# Designing a minibinder for a YqgE/AlgH family protein

The target was a YqgE/AlgH family protein from Desulfuromonas sp.

Target sequence: MRRSMILTLLLFSLSVPATGQGKLAPRTGTLLVATTQLADTRFQQSVILITRHNRAGTSGLVLNRPLGKLPSDLGGSLQTRPQGIFWGGPVAPLQVRALLLDNQQAAGKVLAEGLHLLNADELNAILHKTPLESGELRTYLGYAGWAPRQLAFEIARGDWLVLPVNAATLQQLNPEQMWRTLAPRSEANWI

Starting binder sequence: MSERERELAEKLERAKRKLAELMEKHNGNGYDDPETQKAFREVAKLFFMLMRERERERERRRQ

Predicted structure:
């Protein structure tokens, strides 16, 4: 083994814990990244944020299926504009939830560092506050759900990779490129 | 509740029913369908318009 190879490995090990990501247990605030093994066409190439994971089952929001932006004529009366509107999943398509990506705001349910889940009332409160300086707000219609132990079975079958996430990471991910960015290189290159 | 708020709430409920019908038609797999996407955007638009109107009503009651 060459000495130059050891130096290169040290640089990668300091910057990224990516090599261990395939065996992370799912929990609230982790991502599910669809693999090419996933047969359910509703979720192919999806990235899902887990919002609840307990004995009653699992809930999550599909992060990478944008529906567009609010019309600009709505923004005159709102203090904080949503950065995007998304299809969150097939369950309860009329339920509105939001993600607040902000390290300085204490609102809603904390999912991960800087990542907050808001219900409709909490979203309404944020919409009428002073505009966020560094954060952003994303709105979701519907969600994804799993019965008890269903997600564990799907992971064991190879349908999902489990990855950690925080608000800073999500702010850097373009929804249209999110799956390609997060999926293993070998799977992303097959598309 | 103001007349404007009532009108928006009624429009939102109609938009929600249309979206539910389209989702039923596609067995929950309607995201890629252009008509379903338009219905989602209409629901989202009306939701935010209603939230804005409710805030206006809240401000009026504080006067």
């Amino acid at each position: 083994m060459r000495r130059s190879m050891i130096l290169t490995l040290l640089l990668f090990s300091l910057s990224v814990p990516a090599t261990g990501q395939g065996k992370l247990a799912p929990r609230t605030g982790t991502l599910l990244v669809a693999t090419t093994q996933l047969a359910d066409t509703r979720f192919q190439q999806s990235v899902i944020l887990i919002t609840r994971h307990n004995r009653a089952g699992t809930s999550g929001l599909v992060l990478n299926r944008p529906l567009g932006k609010l019309p600009s004529d709505l923004g005159g009366s709102l203090q904080t504009r949503p950065q995007g509107i998304f299809w969150g999943g097939p369950v309860a398509p009329l339920q509105v939830r939001a993600l607040l990506l902000d390290n300085q705001q204490a609102a809603g349910k904390v999912l991960a560092e800087g990542l907050h889940l808001l219900n409709a009332d909490e979203l309404n409160a944020i919409l009428h506050k002073t505009p966020l300086e560094s954060g952003e707000l994303r709105t979701y219609l519907g969600y994804a759900g799993w019965a008890p132990r269903q997600l564990a079975f799907e992971i064991a079958r190879g349908d999902w990779l489990v990855l950690p996430v925080n608000a800073a990471t999500l702010q850097q991910l373009n929804p249209e490129q999110m799956w390609r960015t997060l999926a293993p290189r070998s799977e992303a290159n097959w598309i | 509740m103001s007349e404007r708020e009532r009108e928006l709430a009624e429009k939102l409920e109609r938009a929600k029913r249309k979206l539910a019908e389209l989702m039923e038609k596609h067995n929950g797999n309607g995201y890629d369908d252009p008509e379903t996407q338009k219905a989602f955007r209409e629901v989202a638009k009306l939701f935010f318009m209603l939230m804005r109107e409710r805030e206006r009503e809240r401000e009026r009651r504080r006067q």

All structures and binding changes described here were computational predictions, not laboratory measurements.

## The second helix and the loop before it

The first candidate carried three substitutions in the binder: Asn29→Asp, Ala44→Leu and Phe47→Met. On the target, the loop residue Asn29 had hydrogen-bonded to Thr41 and touched Arg42. From the second helix, Ala44 had touched Ile85, and Phe47 had met Val96 and Ala120.

Computed binding went up sharply, and this became the baseline. Leu44 reached the target's Leu70, Ile85, Val96 and Leu141, while Met47 kept only Val96 and Asp29 moved against Trp87. Leucine plausibly filled a hydrophobic hollow that alanine left open, although its contribution was not isolated.

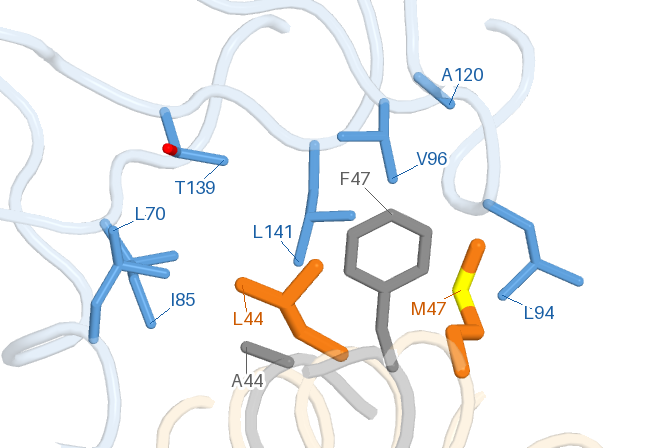
Ala44→Leu and Phe47→Met near target Leu70, Ile85, Val96 and Leu141, with old side chains gray, new ones orange and target residues blue. Dashes in these pictures mark polar contacts in a single prediction; the text goes by what most predictions agree on, which may be fewer bonds.

Next came Tyr31→Asn, Phe48→Leu and Arg52→Tyr. The binder's Tyr31 had hydrogen-bonded to target Arg65 and rested on Trp87. Phe48 had lain against target Leu74, Leu123, Asn124 and Leu127, while Arg52 had bonded to the Leu74 backbone and touched His128. The candidate scored far below the baseline. No reliable bound arrangement emerged, leaving the cause unclear.

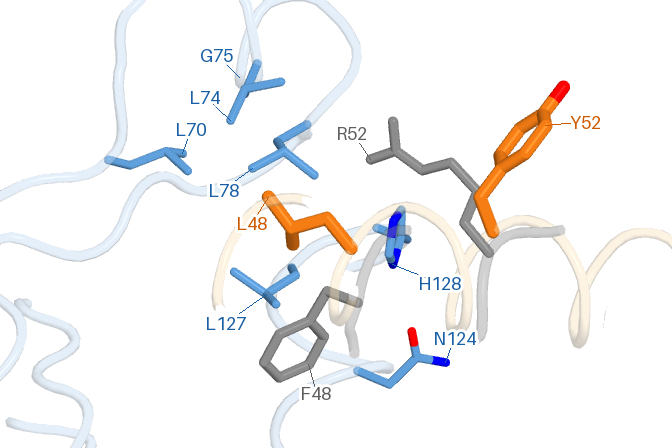
Phe48→Leu and Arg52→Tyr near target Leu74, Leu127 and His128.

Tyr31→Ser and Arg52→Asp again altered the binder's links to target Arg65 and Leu74. The predicted effect was negative. Ser31 touched Trp87 but lost Arg65, and Asp52 formed hydrogen bonds to target Gly76, Ser77 and His128. These new bonds apparently did not make up for the reach of the longer side chains.

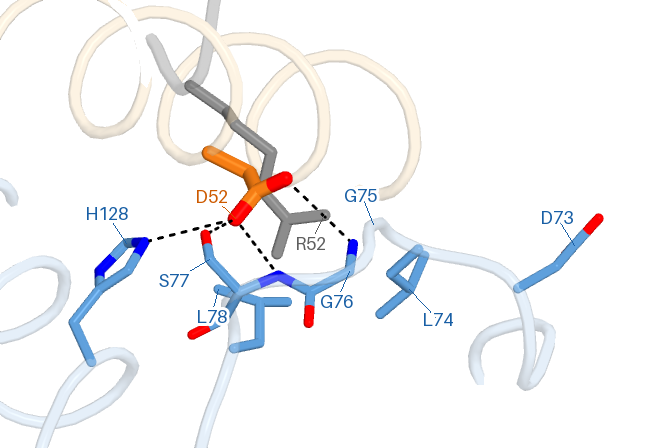
Arg52→Asp beside target Leu74, Gly76, Ser77 and His128.

At the same two sites, facing target Arg65 and Leu74, the fourth candidate introduced Tyr31→Trp and Arg52→Glu. It was expected to be a much weaker binder, and its placement was uncertain. Losing the tyrosine hydroxyl or reversing the charge at 52 could each have mattered.

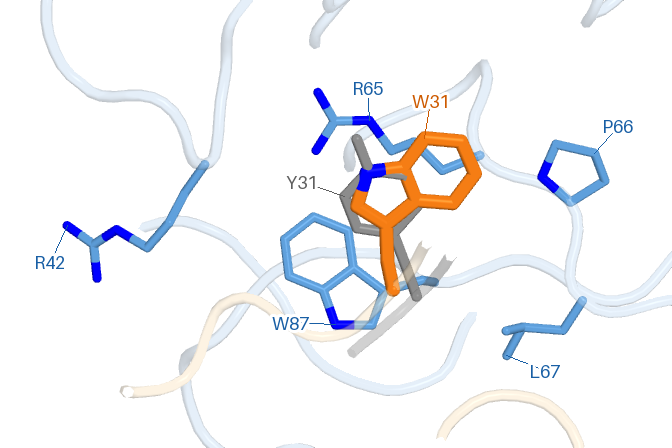
Tyr31→Trp near target Arg65 and Trp87.

## Around the target's Leu67, Pro93 and Leu94

Leu19→Val changed a residue of the binder's first helix that grazed target Leu94, while Gln37→Met changed one lying on Leu67. Computed binding fell steeply. Both replacements kept those partners, but the binder's Met23 lost target Pro93 and its Tyr31 packed less well with Arg65. The substituted residues' own contacts did not explain the drop.

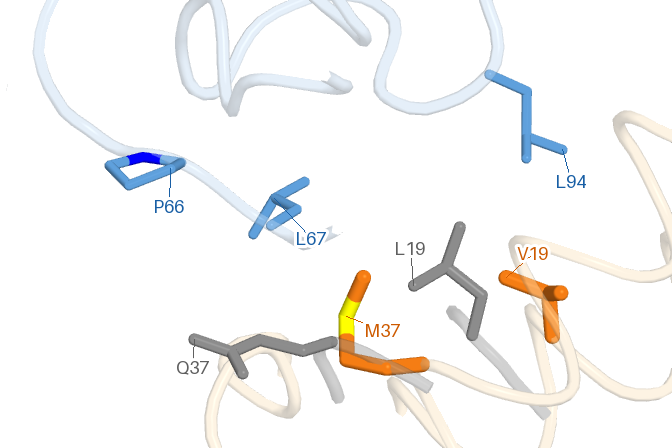
Gln37→Met and Leu19→Val with target Leu67 and Leu94.

The sixth candidate combined Phe40→Trp with Phe48→Met. The binder's Phe40 had sat against target Leu67, Trp87 and Leu141, and Phe48 in the patch around Leu123. It scored below the baseline. Trp40 kept the same partners and Met48 traded target Asn124 for Leu70, but the binder's Tyr31 lost its hydrogen bond to Arg65. The bulkier ring at 40 may have disturbed the nearby loop.

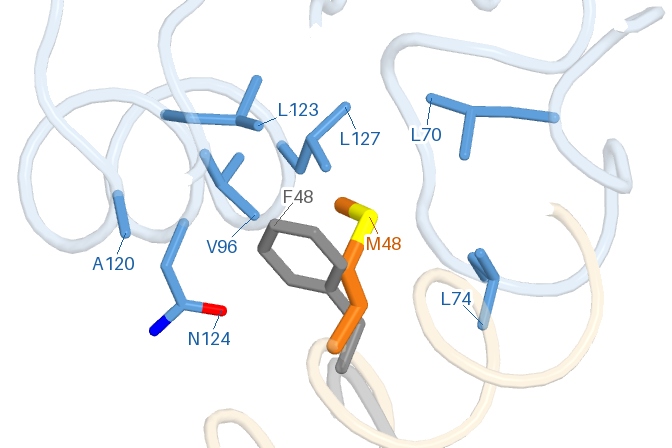
Phe48→Met among target Leu70, Leu74, Leu123 and Leu127.

Met23→Arg and Arg52→Ile replaced the binder's contacts with target Pro93 and with Leu74 and His128, respectively. The pair was predicted to weaken binding greatly, and the complex could not be modelled with confidence. Isoleucine's side chain cannot donate a hydrogen bond as arginine's did, which may have contributed.

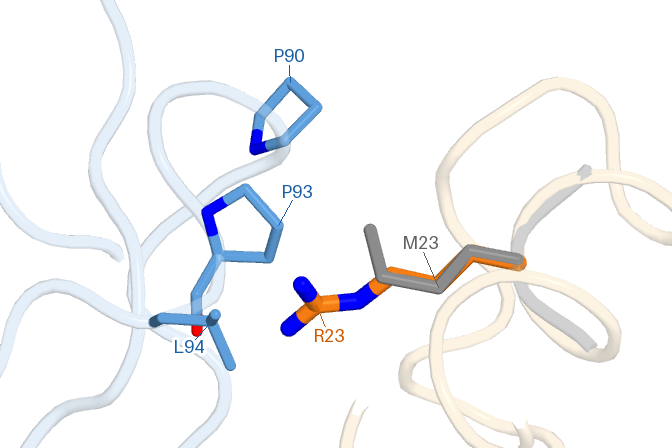
Met23→Arg near target Pro93, with the variant laid onto the baseline's pose.

Arg41→Tyr, Met47→Tyr and Arg52→Asn were tried together. The binder's Arg41 had bonded to the backbone of target Leu67 and touched Gly68 and Ile85; Met47 had touched Val96, and Arg52 Leu74 and His128. The predicted effect was strongly negative. Tyr41 shifted to the target's Lys69 backbone and Pro71, Tyr47 stayed on Val96, and Asn52 kept the Leu74 bond and added Ser77 but lost His128. Binder Tyr31 also lost its bond to Arg65, so the rearrangement may have spread along the interface.

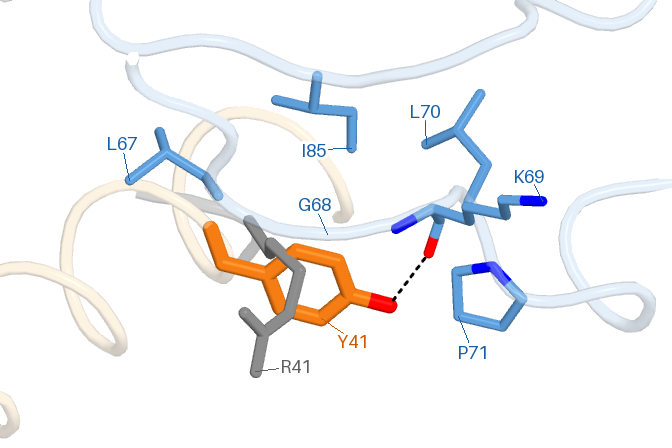
Arg41→Tyr near target Leu67, Lys69, Pro71 and Ile85.

The ninth candidate carried Lys16→Met, Arg41→Lys and Phe48→Tyr, at binder positions that had touched target Leu94, Leu67 and the Leu123 patch, respectively. It scored well below the baseline, with no dependable docking position. Burying a hydroxyl among leucines could be costly, but the other substitutions remained possible causes.

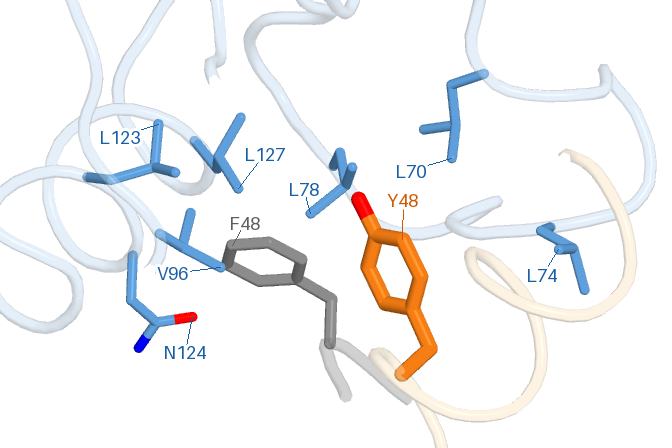
Phe48→Tyr among target Leu74, Leu123 and Leu127.

## The target's Trp87 and Leu141 surface

Tyr31→Ser, Phe40→Tyr and Arg52→Glu changed binder residues that had met target Arg65, the Leu67/Trp87/Leu141 cluster and Leu74. Computed binding dropped markedly. Tyr40 gained a hydrogen bond to Trp87, and Glu52 bonded to the target backbone from Gly75 to Ser77. However, Ser31 lacked the Arg65 contact and binder Leu44 lost Val96, suggesting that the added polar contacts did not repay the lost packing.

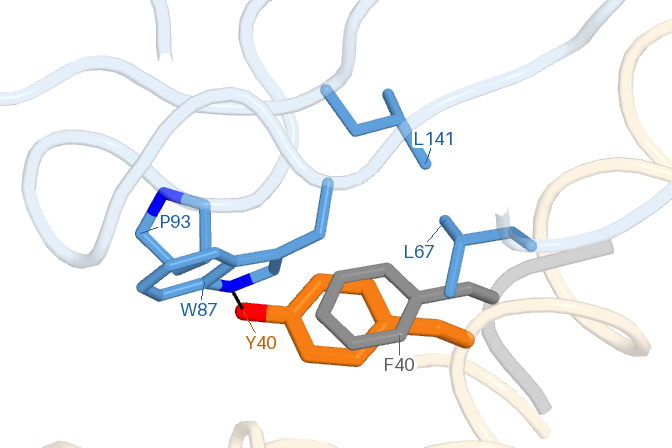
Phe40→Tyr beside target Leu67, Trp87, Pro93 and Leu141.

Gln37→Val and Phe40→Leu shrank two binder side chains that shared target Leu67, with Phe40 also reaching Trp87 and Leu141. This candidate was expected to be a far weaker binder. Val37 only brushed Leu67, Leu40 no longer reached Trp87, and binder Arg41 lost its packing on Leu67 and Gly68. The smaller residues probably left this surface poorly covered.

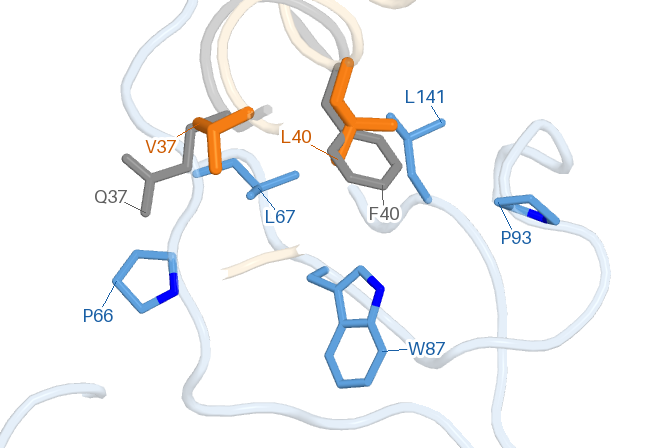
Phe40→Leu and Gln37→Val near target Leu67, Trp87 and Leu141.

The twelfth candidate made Val43→Ile, Leu44→Phe and Lys45→Glu. In the binder, Val43 had skimmed target Leu94, Leu44 had filled the hollow by Ile85, and Lys45 had touched Pro71. Computed binding went down. Ile43 settled on Leu94, Phe44 added Leu74 and Thr139, and Glu45 kept Pro71, but binder Arg52 lost its bond to Leu74. Phenylalanine may have crowded the hollow, or glutamate may have been repelled by target Asp73.

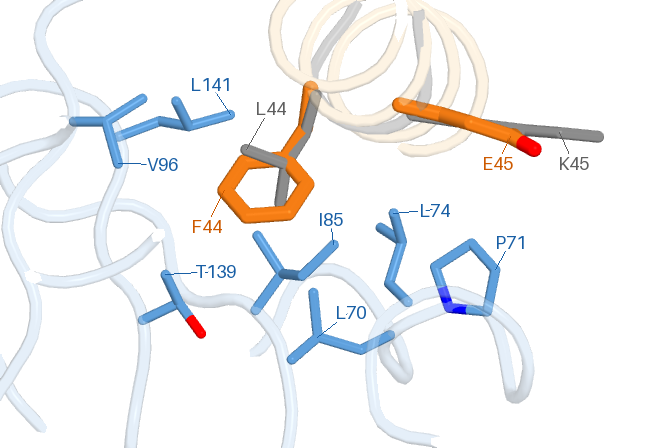
Leu44→Phe and Lys45→Glu near target Leu70, Pro71, Ile85 and Leu141.

Met23→Arg was then paired with Leu44→Pro, replacing the binder residues on target Pro93 and in the Ile85 hollow. The predicted effect was large and negative. Arg23 kept Pro93 and bonded to the target's Pro90 backbone, while Pro44 lost Leu70 and Val96. Proline likely underfilled the hollow and strained the helix, since it lacks a backbone NH.

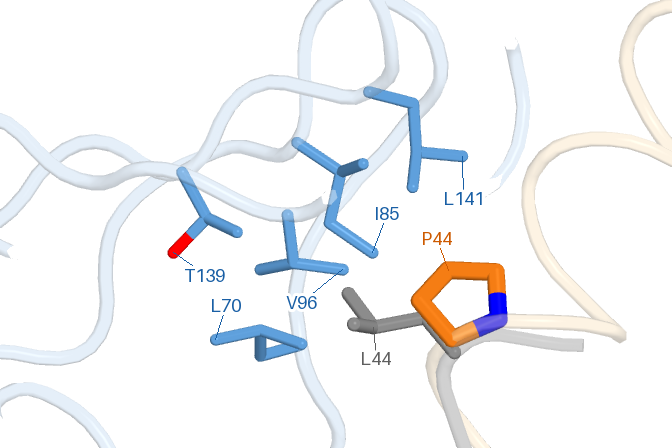
Leu44→Pro facing target Leu70, Ile85, Val96 and Leu141.

## The loop and the Leu74 side

Tyr31→Asp, Gln37→Leu and Phe48→Met altered the binder's contacts with target Arg65, Leu67 and the Leu123 patch, respectively. The candidate scored far below the baseline and yielded no trustworthy complex. Aspartate might seem a natural partner for Arg65, but losing both aromatic rings may have outweighed any attraction.

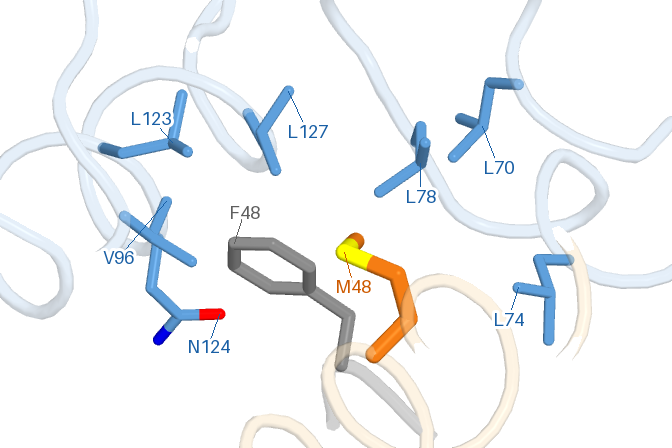
Phe48→Met near target Leu74, Leu123 and Leu127.

The fifteenth candidate combined Asp29→Asn, a return to the starting residue, with Met49→Leu. The binder's Asp29 had touched target Trp87, whereas Met49 had no consistent partner. The pair was predicted to strengthen binding and became the new baseline. Asn29 stayed on Trp87 and Leu49 packed against target Leu74. Binder Val43, Lys45 and Met51 also gained contacts with Leu94, Leu74 and Ala120, respectively. Leucine may have steadied this edge, though removing the loop's charge could also have helped.

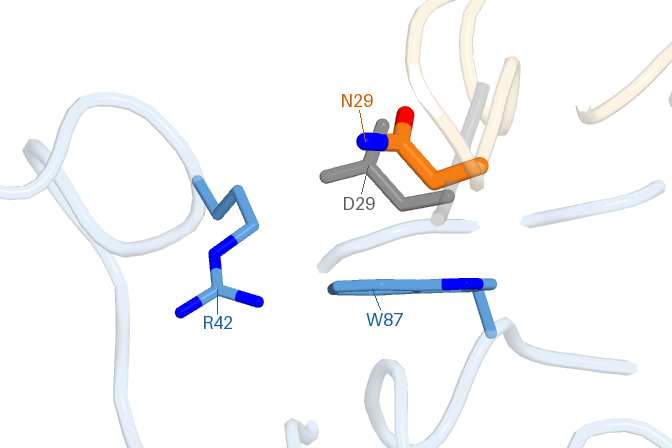
Asp29→Asn near target Arg42 and Trp87.

On this baseline came Tyr31→Trp, Phe40→Lys and Met47→Phe, where the binder had touched target Arg65, the Leu67/Trp87/Leu141 cluster and Val96. Computed binding fell sharply. Trp31 lay on Arg65 and Trp87 without the hydrogen bond, Lys40 kept phenylalanine's partners, and Phe47 regained Ala120. Placing a charge against a hydrophobic cluster was a likely cost.

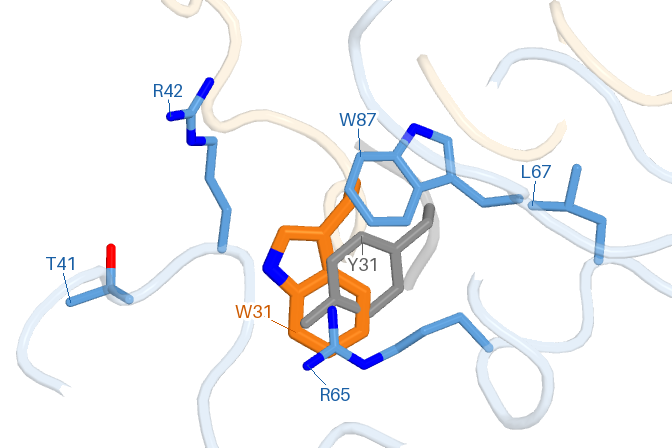
Tyr31→Trp beside target Arg65 and Trp87.

## What the target wants from a binder

The fifteenth candidate was the best overall and scored far above the start, carrying forward Ala44→Leu, Phe47→Met and Met49→Leu.

Final binder sequence: MSERERELAEKLERAKRKLAELMEKHNGNGYDDPETQKAFREVLKLMFLLMRERERERERRRQ

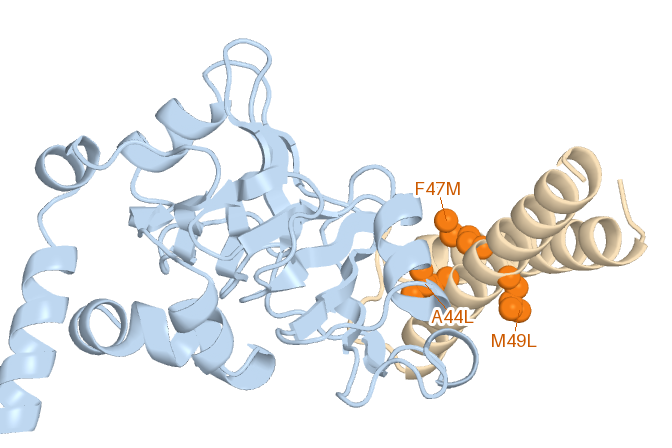
The final complex, with the target pale blue, the binder pale orange and side chains that differ from the start as orange spheres.

The predictions favored a hydrophobic face on the binder's second helix: Phe40 against target Leu67, Trp87 and Leu141; a medium-sized Leu44 in the Ile85 hollow; Met47 on Val96; Phe48 near Leu123; and Leu49 on Leu74.

Around this face, they favored long polar side chains. Binder Tyr31 hydrogen-bonded to target Arg65, while Arg41 and Arg52 reached the backbones of Leu67 and Leu74. Gln37 covered Leu67, and Lys45 and Glu55 formed salt bridges with target Asp73 and Lys129. From the binder's first helix, Lys16 and Met23 rested on target Leu94 and Pro93.

Because substitutions always came in groups, each preference remains an inference. The predictions argued against replacing the binder's Tyr31, Phe40, Phe48 or Arg52, even with similar residues, against proline or phenylalanine at 44, and against trading close packing for extra hydrogen bonds.